# Substitutions in a nanobody modelled against NOM1

The target is human nucleolar MIF4G domain-containing protein 1 (NOM1).

Target sequence: KKHVKGLLNRLSEPNMASISGQLEELYMAHSRKDMNDTLTSALMGACVTASAMPSRLMMEHVLLVSILHHTVGIEVGAHFLEAVVRKFDAIYKYGSEGKECDNLFTVIAHLYNFHVVQSLLIFDILKKLIGTFTEKDIELILLMLKNVGFSLRKDDALSLKELITEAQTKASGAGSEFQDQTRIRFMLETMLALKNND

Starting nanobody, numbered sequentially rather than by an antibody scheme: EVQLVESGGGLVKPGGSLRLSCAASGFTFRSYAMAWFRQAPGKEREFVSAISYSGSTTYADSVKGRFTISRDNAKNSLYLQMNSLRAEDTAVYYCARGIPYLRSAFDYWGQGTLVTVSS

A model of the two together, with the target as the first chain:
Amino acid sequence: KKHVKGLLNRLSEPNMASISGQLEELYMAHSRKDMNDTLTSALMGACVTASAMPSRLMMEHVLLVSILHHTVGIEVGAHFLEAVVRKFDAIYKYGSEGKECDNLFTVIAHLYNFHVVQSLLIFDILKKLIGTFTEKDIELILLMLKNVGFSLRKDDALSLKELITEAQTKASGAGSEFQDQTRIRFMLETMLALKNND
Amino acid sequence: EVQLVESGGGLVKPGGSLRLSCAASGFTFRSYAMAWFRQAPGKEREFVSAISYSGSTTYADSVKGRFTISRDNAKNSLYLQMNSLRAEDTAVYYCARGIPYLRSAFDYWGQGTLVTVSS
């Protein structure tokens, strides 16, 4: 466990191949369950914190998951995704501290961009946020679209169009209850720009 | 109980065409990504084509332009139209169901249908 944490603490783009190779060797030398438990725990602890994490560092940690998902086996990505989903459910139900939710959403965005997860996960999350349609939900939608919007349109333009329709319908019903109508307008403008390839 | 049953395999001459079908049952078909794989004698199983829940398609380079994957959600069926068949396409073809949310991960497989391309 300390060895895995040490490797993650040293992780960077220049040493990615060396670090991933050492982790692959540990997977061959230890049980897959123990390695998956250890790696997932360490990654969640490093990436999903209340403090802001540098964007590049976050991306490098998630890129490592993608590499191992494809070189060691899909169980790496599956185990990490399970932890991510459980954390999402907890945050959505009970709230979060500081940047924890934003960091989690950024992890999910990178999992998608690095081909670990399908667009369906992104759309299901976005549909849930549109359904509850709070001010925090609007900010999370914008965060996700900033990170994956172009990729979503390229991957599944039809589902994106359907999502925009749902958002427009919900926004029409959200009249005077909302403290800041500007963010709703910006969200809709952002979505339409993605649809129109702007 | 999840079931995937392939059909449509057979003997065909080089340059010919076949259409494979996969009948799916025991799950909400339209919500899953689906794929075709193949395994030639003595070779490892290899990816042929995949189609997402929304209809987006991908193809292995070796079949791009010759094979077309499609799905009919009303009939719970997956199809593979194979044109311009070559001897190297000879294999058992398998229908596979994607694990929800994960890419390149499949949890259920059919029994396979044999395609033989031969003079």
């Amino acid at each position: 466990k300390k060895h895995v944490k040490g490797l993650l603490n040293r992780l960077s783009e220049p040493n990615m191949a060396s670090i991933s190779g050492q982790l692959e060797e540990l997977y061959m030398a230890h049980s897959r369950k123990d390695m998956n438990d250890t790696l997932t725990s360490a990654l969640m602890g490093a990436c999903v914190t209340a403090s802001a994490m540098p964007s590049r560092l976050m991306m490098e940690h998630v890129l490592l998951v993608s590499i191992l998902h494809h070189t060691v086996g899909i169980e790496v990505g599956a185990h990490f995704l399970e932890a991510v989903v459980r954390k999402f459910d907890a945050i959505y139900k009970y709230g979060s501290e500081g940047k924890e939710c934003d960091n989690l959403f950024t992890v999910i965005a990178h999992l998608y961009n690095f081909h670990v997860v399908q667009s369906l996960l992104i759309f299901d999350i976005l549909k849930k946020l549109i359904g509850t349609f709070t001010e925090k939900d609007i900010e999370l939608i914008l965060l996700m679209l900033k990170n994956v919007g172009f990729s979503l349109r390229k991957d599944d333009a039809l589902s994106l169009k359907e999502l925009i329709t749902e958002a427009q319908t919900k926004a029409s019903g959200a009249g005077s209850e909302f403290q800041d109508q500007t963010r709703i307008r910006f969200m809709l403008e952002t979505m339409l720009a993605l649809k129109n390839n702007d | 109980e999840v079931q995937l049953v392939e059909s449509g395999g057979g003997l065909v001459k080089p340059g010919g065409s076949l259409r494979l079908s996969c009948a799916a049952s025991g799950f909400t078909f339209r919500s899953y990504a689906m794929a075709w794989f193949r395994q030639a004698p003595g070779k490892e199983r290899e990816f042929v084509s995949a189609i997402s829940y929304s209809g987006s398609t991908t193809y292995a380079d070796s079949v791009k332009g010759r094979f077309t994957i499609s799905r009919d959600n009303a009939k719970n069926s997956l199809y593979l139209q194979m044109n311009s068949l070559r001897a190297e396409d000879t294999a058992v073809y398998y229908c596979a169901r994607g694990i929800p949310y994960l890419r390149s991960a499949f949890d259920y497989w059919g029994q396979g249908t044999l395609v033989t391309v031969s003079s």

Every structure and outcome here is a prediction, and nothing comes from a binding experiment.

## CDR1 and positions 103 and 104 of CDR3

The first mutant combines F27S, R30S and S104E, and it underperforms the starting design in silico. In the starting nanobody, F27 and R30 of CDR1 make no consistent contact with NOM1, while S104 of CDR3 only grazes target I74. The mutant cannot be placed reliably on the target, so there are no new contacts to read, and no single substitution can be blamed.

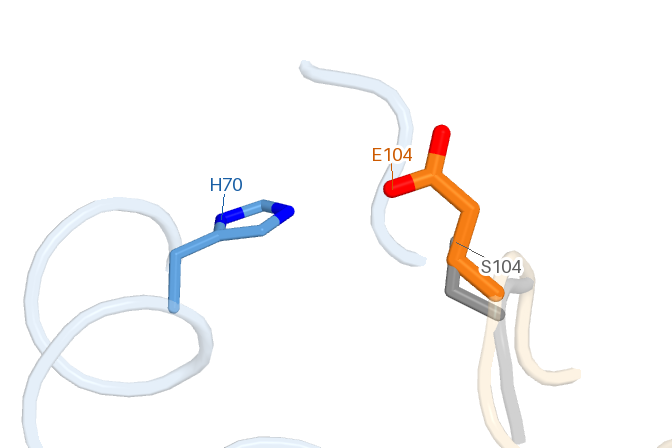
S104E is shown near target H70, with the old side chain in gray, the new one in orange and the target in blue. The close-ups each come from a single predicted structure, whose polar contacts are dashed; the text goes by what most predictions agree on, which may be fewer bonds.

R103H, also made in the starting design, is predicted to be harmless but brings no gain. Binder R103 lies along target H115 to Q118 and forms a salt bridge with target D155. Histidine gives up that bridge and the Q118 contact, but keeps the backbone hydrogen bonds to target H69 and V116. Elsewhere, binder Y53 gains hydrogen bonds to target S119 and L120, while binder S54 loses its bond to target D156.

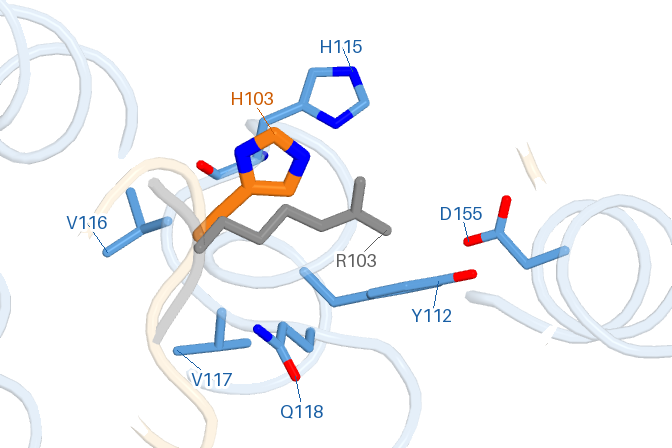
R103H is shown with target Y112, H115 to Q118, and D155.

With R103D, the modelled interface is again about as good as at the start. Aspartate reverses the charge and loses the salt bridge, yet retains the same backbone bonds and still rests against target H115, V116 and V117. Three very different side chains fare alike, which suggests that the backbone does much of the work here. R103 stays.

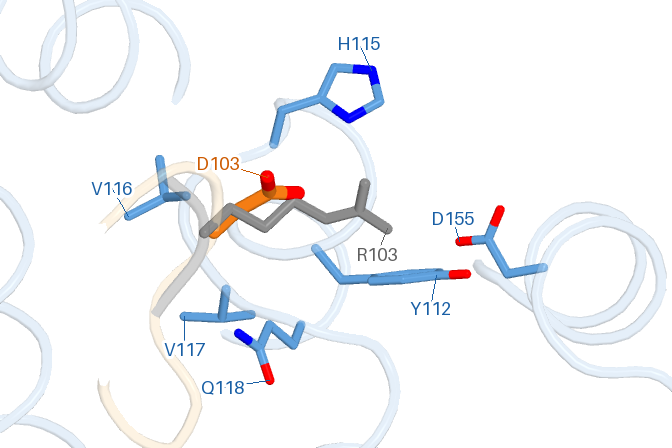
R103D appears beside target Y112, H115 to Q118, and D155.

A mutant pairing S31R with S104H outperforms the starting design in silico and becomes the best design so far. Where binder S31 only brushes target L120, R31 lies against it and forms a salt bridge with target D124. Arginine suits such a spot, having a long nonpolar stem and a charged tip. Binder H104 makes only glancing contact with target I74 and H115. In CDR2, Y53 gains a hydrogen bond to target S119 and S54 loses one to target D156. R31 is the likelier source of the gain, although the pair does not isolate it.

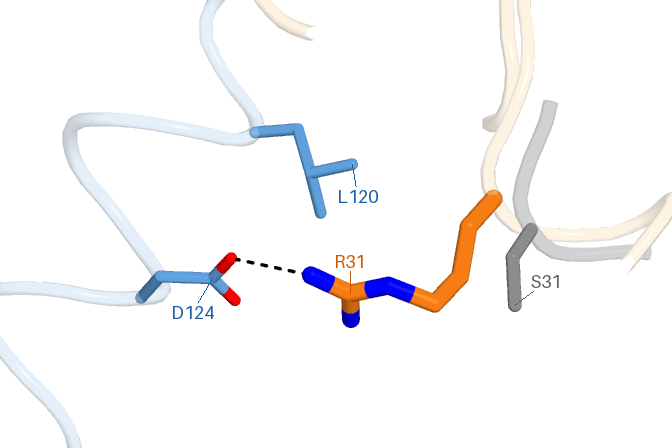
S31R is drawn with target L120 and D124.

## Position 101 of CDR3 and the framework

Y101M is predicted to be very harmful to the best design so far. Binder Y101 pairs its backbone with that of target Q118, sits against target L120, L121 and D124, and hydrogen-bonds to D124. With methionine, no dependable binding arrangement emerges. A flexible chain with neither ring nor hydroxyl probably cannot reproduce this mix of shape and polarity, and Y101 is kept.

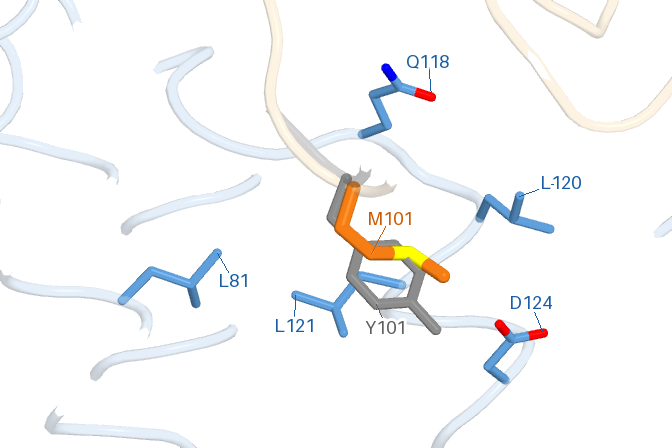
Y101M is shown among target L81, Q118, L120, L121 and D124.

After the framework substitution K64Q, the modelled interface deteriorates, so it is dropped. Neither lysine nor glutamine has a lasting contact with NOM1. Binder L102 gains contacts with target H69 and V116, and binder S54 loses contact with target D156, but these shifts do not explain the result.

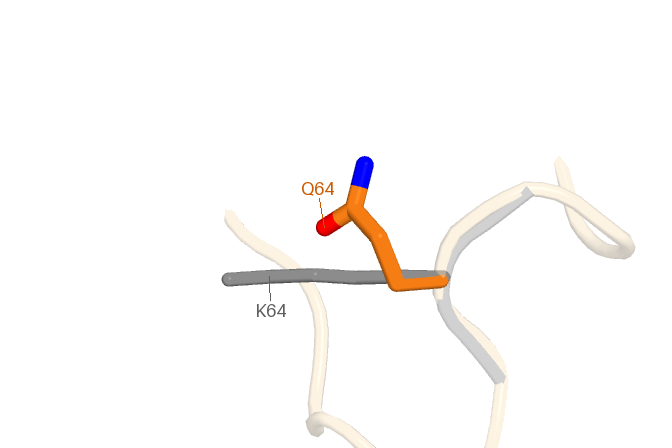
K64Q is shown with the old binder laid onto the new pose and no target residue close enough to draw.

## Loop residues at the margins of the contact

Together, F27R, R30S, S52T and H104D leave the prediction essentially unchanged and are not carried forward. None of the new side chains engages NOM1 consistently. Within CDR3, I99 gains contact with target I74 and L102 with target V116, while R103 loses its packing against V116 and its hydrogen bond to the target V117 backbone. Gains and losses may simply offset each other.

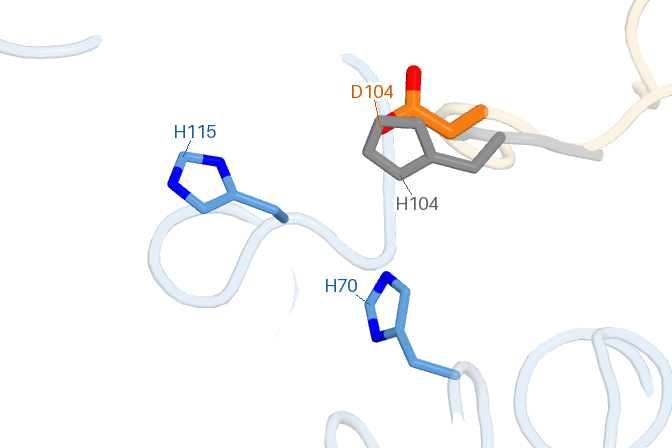
H104D is drawn near target H70 and H115.

The mutant carrying A33T and P100L underperforms in silico and is set aside. Binder P100 only skims target L81, whereas leucine reaches target A78, L81 and E82; binder T33 stays marginal. However, the nanobody shifts. Its S52 and S54 now hydrogen-bond to target D124, and its R31 loses both the D124 salt bridge and the L120 contact. Extra local packing seems to come at the expense of a better overall arrangement, though either substitution could be responsible.

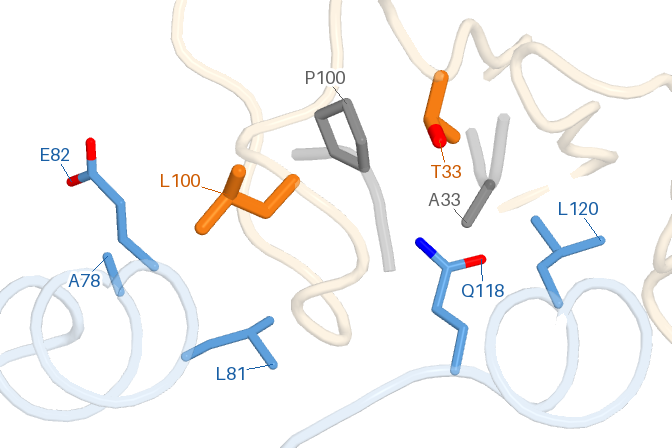
P100L and A33T are shown with target A78, L81, E82, Q118 and L120.

Combining R30S, A33S and H104S is predicted to be harmful, leaving the best design so far in place. Binder S33 gains a hydrogen bond to target Q118, position 104 loses its light touch on target I74 and H115, and position 30 remains out of contact. The contacts do not identify the cause. A new hydrogen bond need not be a net gain, since both partners must give up bonds to water to form it.

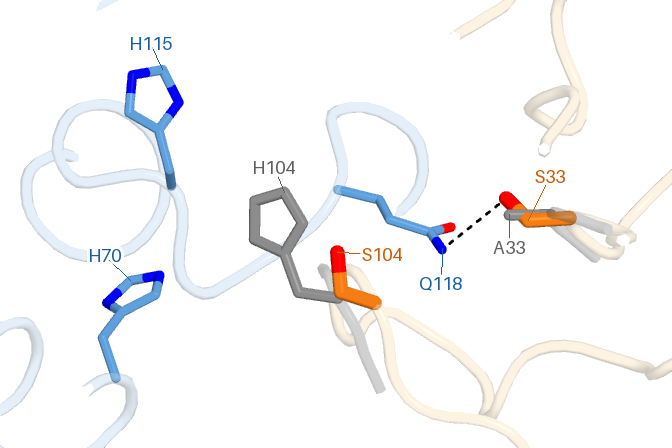
A33S and H104S appear with target H70, H115 and Q118.

## CDR2 and the surface around target L120

With R30S, Y53W and K64E, the modelled interface improves, and this mutant becomes the best design so far. Binder Y53 contacts target S119 and L120 and hydrogen-bonds to S119 and D156. Tryptophan keeps the S119 bond and spreads its larger ring across target L120, F123 and S159, while binder S54 takes over the bonding to D156. Broader packing on a partly hydrophobic patch is a plausible explanation. Positions 30 and 64 make no stable contacts, but their contribution cannot be excluded.

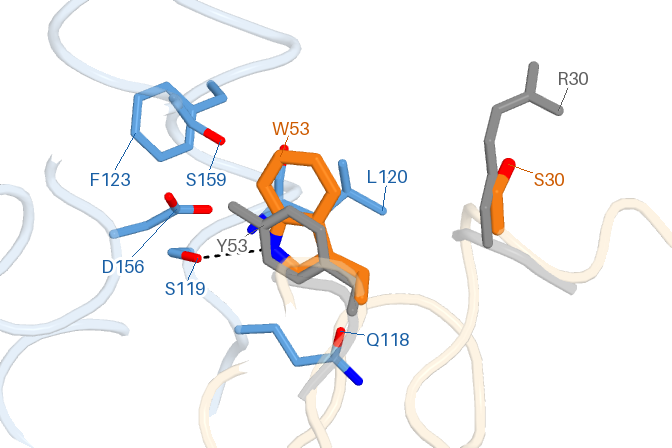
Y53W and R30S are shown, with target S119, L120, F123, D156 and S159 among the residues drawn.

W53Y together with P100I makes little predicted difference, and neither is adopted. The restored tyrosine loses target F123 and S159 but hydrogen-bonds to target S119, D156 and the L120 backbone. Binder I100 only brushes target L81 and L120, and binder S54, S56 and R103 each lose a hydrogen bond. Tyrosine can thus match tryptophan in this setting, a reason not to credit the preceding gain to W53 alone.

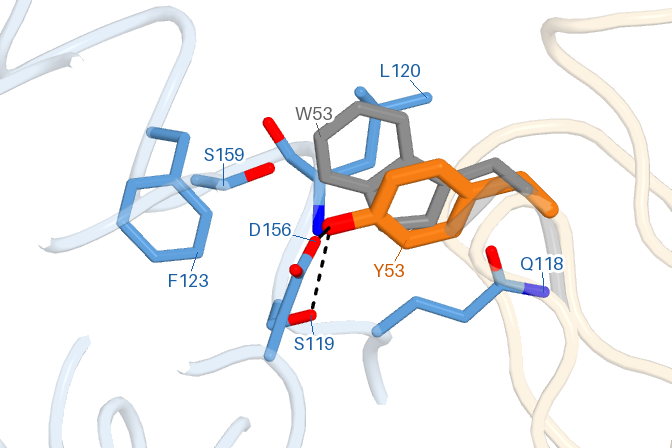
W53Y is drawn against target Q118, S119, L120, F123, D156 and S159.

A mutant with A33S, W53Y and E64K underperforms the best design so far in silico and is discarded. Again, binder Y53 trades the F123 and S159 contacts for hydrogen bonds, and binder S33 bonds to target Q118. Binder R103 loses its backbone bond to target H69, while position 64 stays out of contact. Every mutant that replaces A33 with a hydroxyl-bearing residue has fared worse, which casts suspicion on that change, although it never occurs alone.

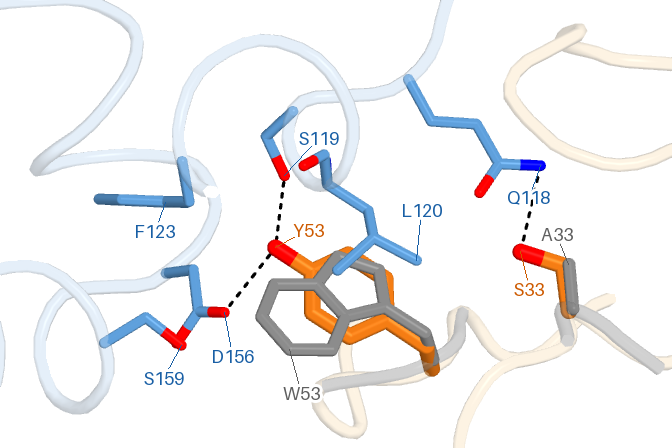
W53Y and A33S are shown with target Q118, S119, L120, F123, D156 and S159.

## CDR3 and the target residues facing it

H104D on its own is predicted to be helpful and joins the best design so far. Binder H104 lightly contacts target I74 and H115; aspartate is just as peripheral, near target H70 and I74. Binder R103 even loses its salt bridge with target D155, further evidence that the bridge is dispensable. A small acidic residue may suit the nearby target histidines, but the contacts do not establish this. The earlier mutants containing E104 or D104 bring no gain, so any benefit may depend on the accompanying residues.

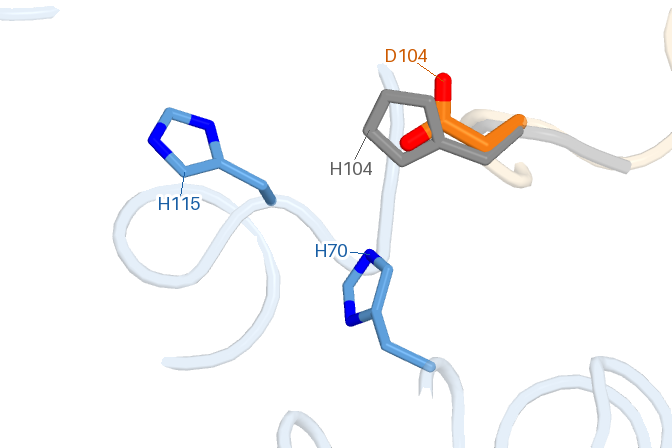
H104D is shown alongside target H70 and H115.

Under Y101W, the modelled interface deteriorates sharply, and the substitution is rejected. The tyrosine's contacts with target Q118, L120, L121 and D124 all disappear. The nanobody docks differently, with W101 against another patch that includes target V85, F88, Y92 and L129, and hydrogen-bonded to target D89. Taken with Y101M, this suggests that neither hydrophobicity nor an aromatic ring is enough: the site seems to favor tyrosine's particular size and hydroxyl.

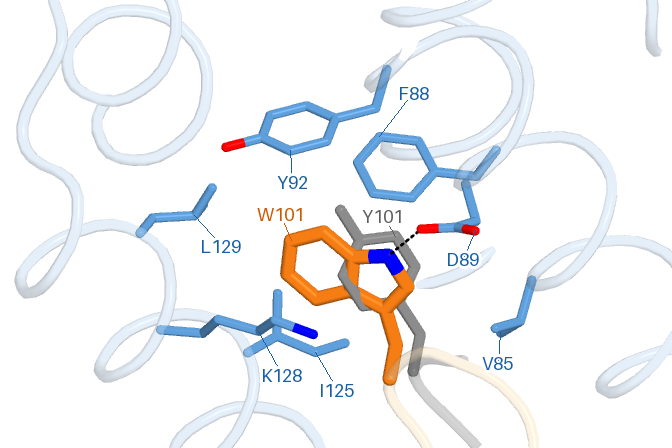
Y101W is shown with the old binder laid onto the new pose, beside target V85, F88, D89, Y92, I125, K128 and L129.

## The interface as a whole

The best design overall carries R30S, S31R, Y53W, K64E and S104D relative to the start. It outperforms the starting nanobody in silico by a wide margin, although confidence in its predicted interface is only moderate.

Final sequence: EVQLVESGGGLVKPGGSLRLSCAASGFTFSRYAMAWFRQAPGKEREFVSAISWSGSTTYADSVEGRFTISRDNAKNSLYLQMNSLRAEDTAVYYCARGIPYLRDAFDYWGQGTLVTVSS

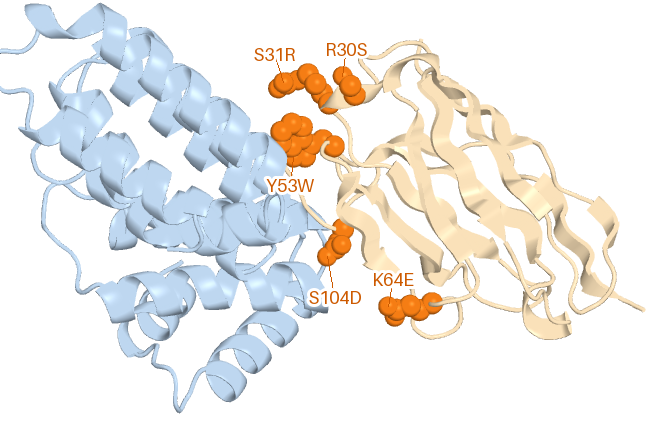
The final complex is shown with the target in pale blue, the binder in pale orange and the side chains that differ from the start as orange spheres.

Against NOM1, the predictions favor a CDR3 whose backbone hydrogen-bonds to target H69, V116 and Q118, with tyrosine at binder position 101 meeting target L120, L121 and D124. Nonpolar binder residues cover the neighboring surface, L102 on target A78 and L81 and A105 on target I74, though neither is varied. Position 103 accepts arginine, histidine or aspartate, and position 104 does better with aspartate than histidine in the final background.

Outside CDR3, the favored design places an arginine at binder position 31, spanning target L120 and D124, and an aromatic residue at 53, where tryptophan also reaches target F123. Both R31 and W53 arrive alongside other substitutions, so their individual value is less certain. Small polar residues at 54 and 56 supply hydrogen bonds to target D156 and the D155 backbone.

The predictions argue most strongly against methionine or tryptophan at binder position 101. They also disfavor glutamine in place of lysine at 64, for no visible reason, and more tentatively serine or threonine at 33 and changes that pull R31 away from target D124.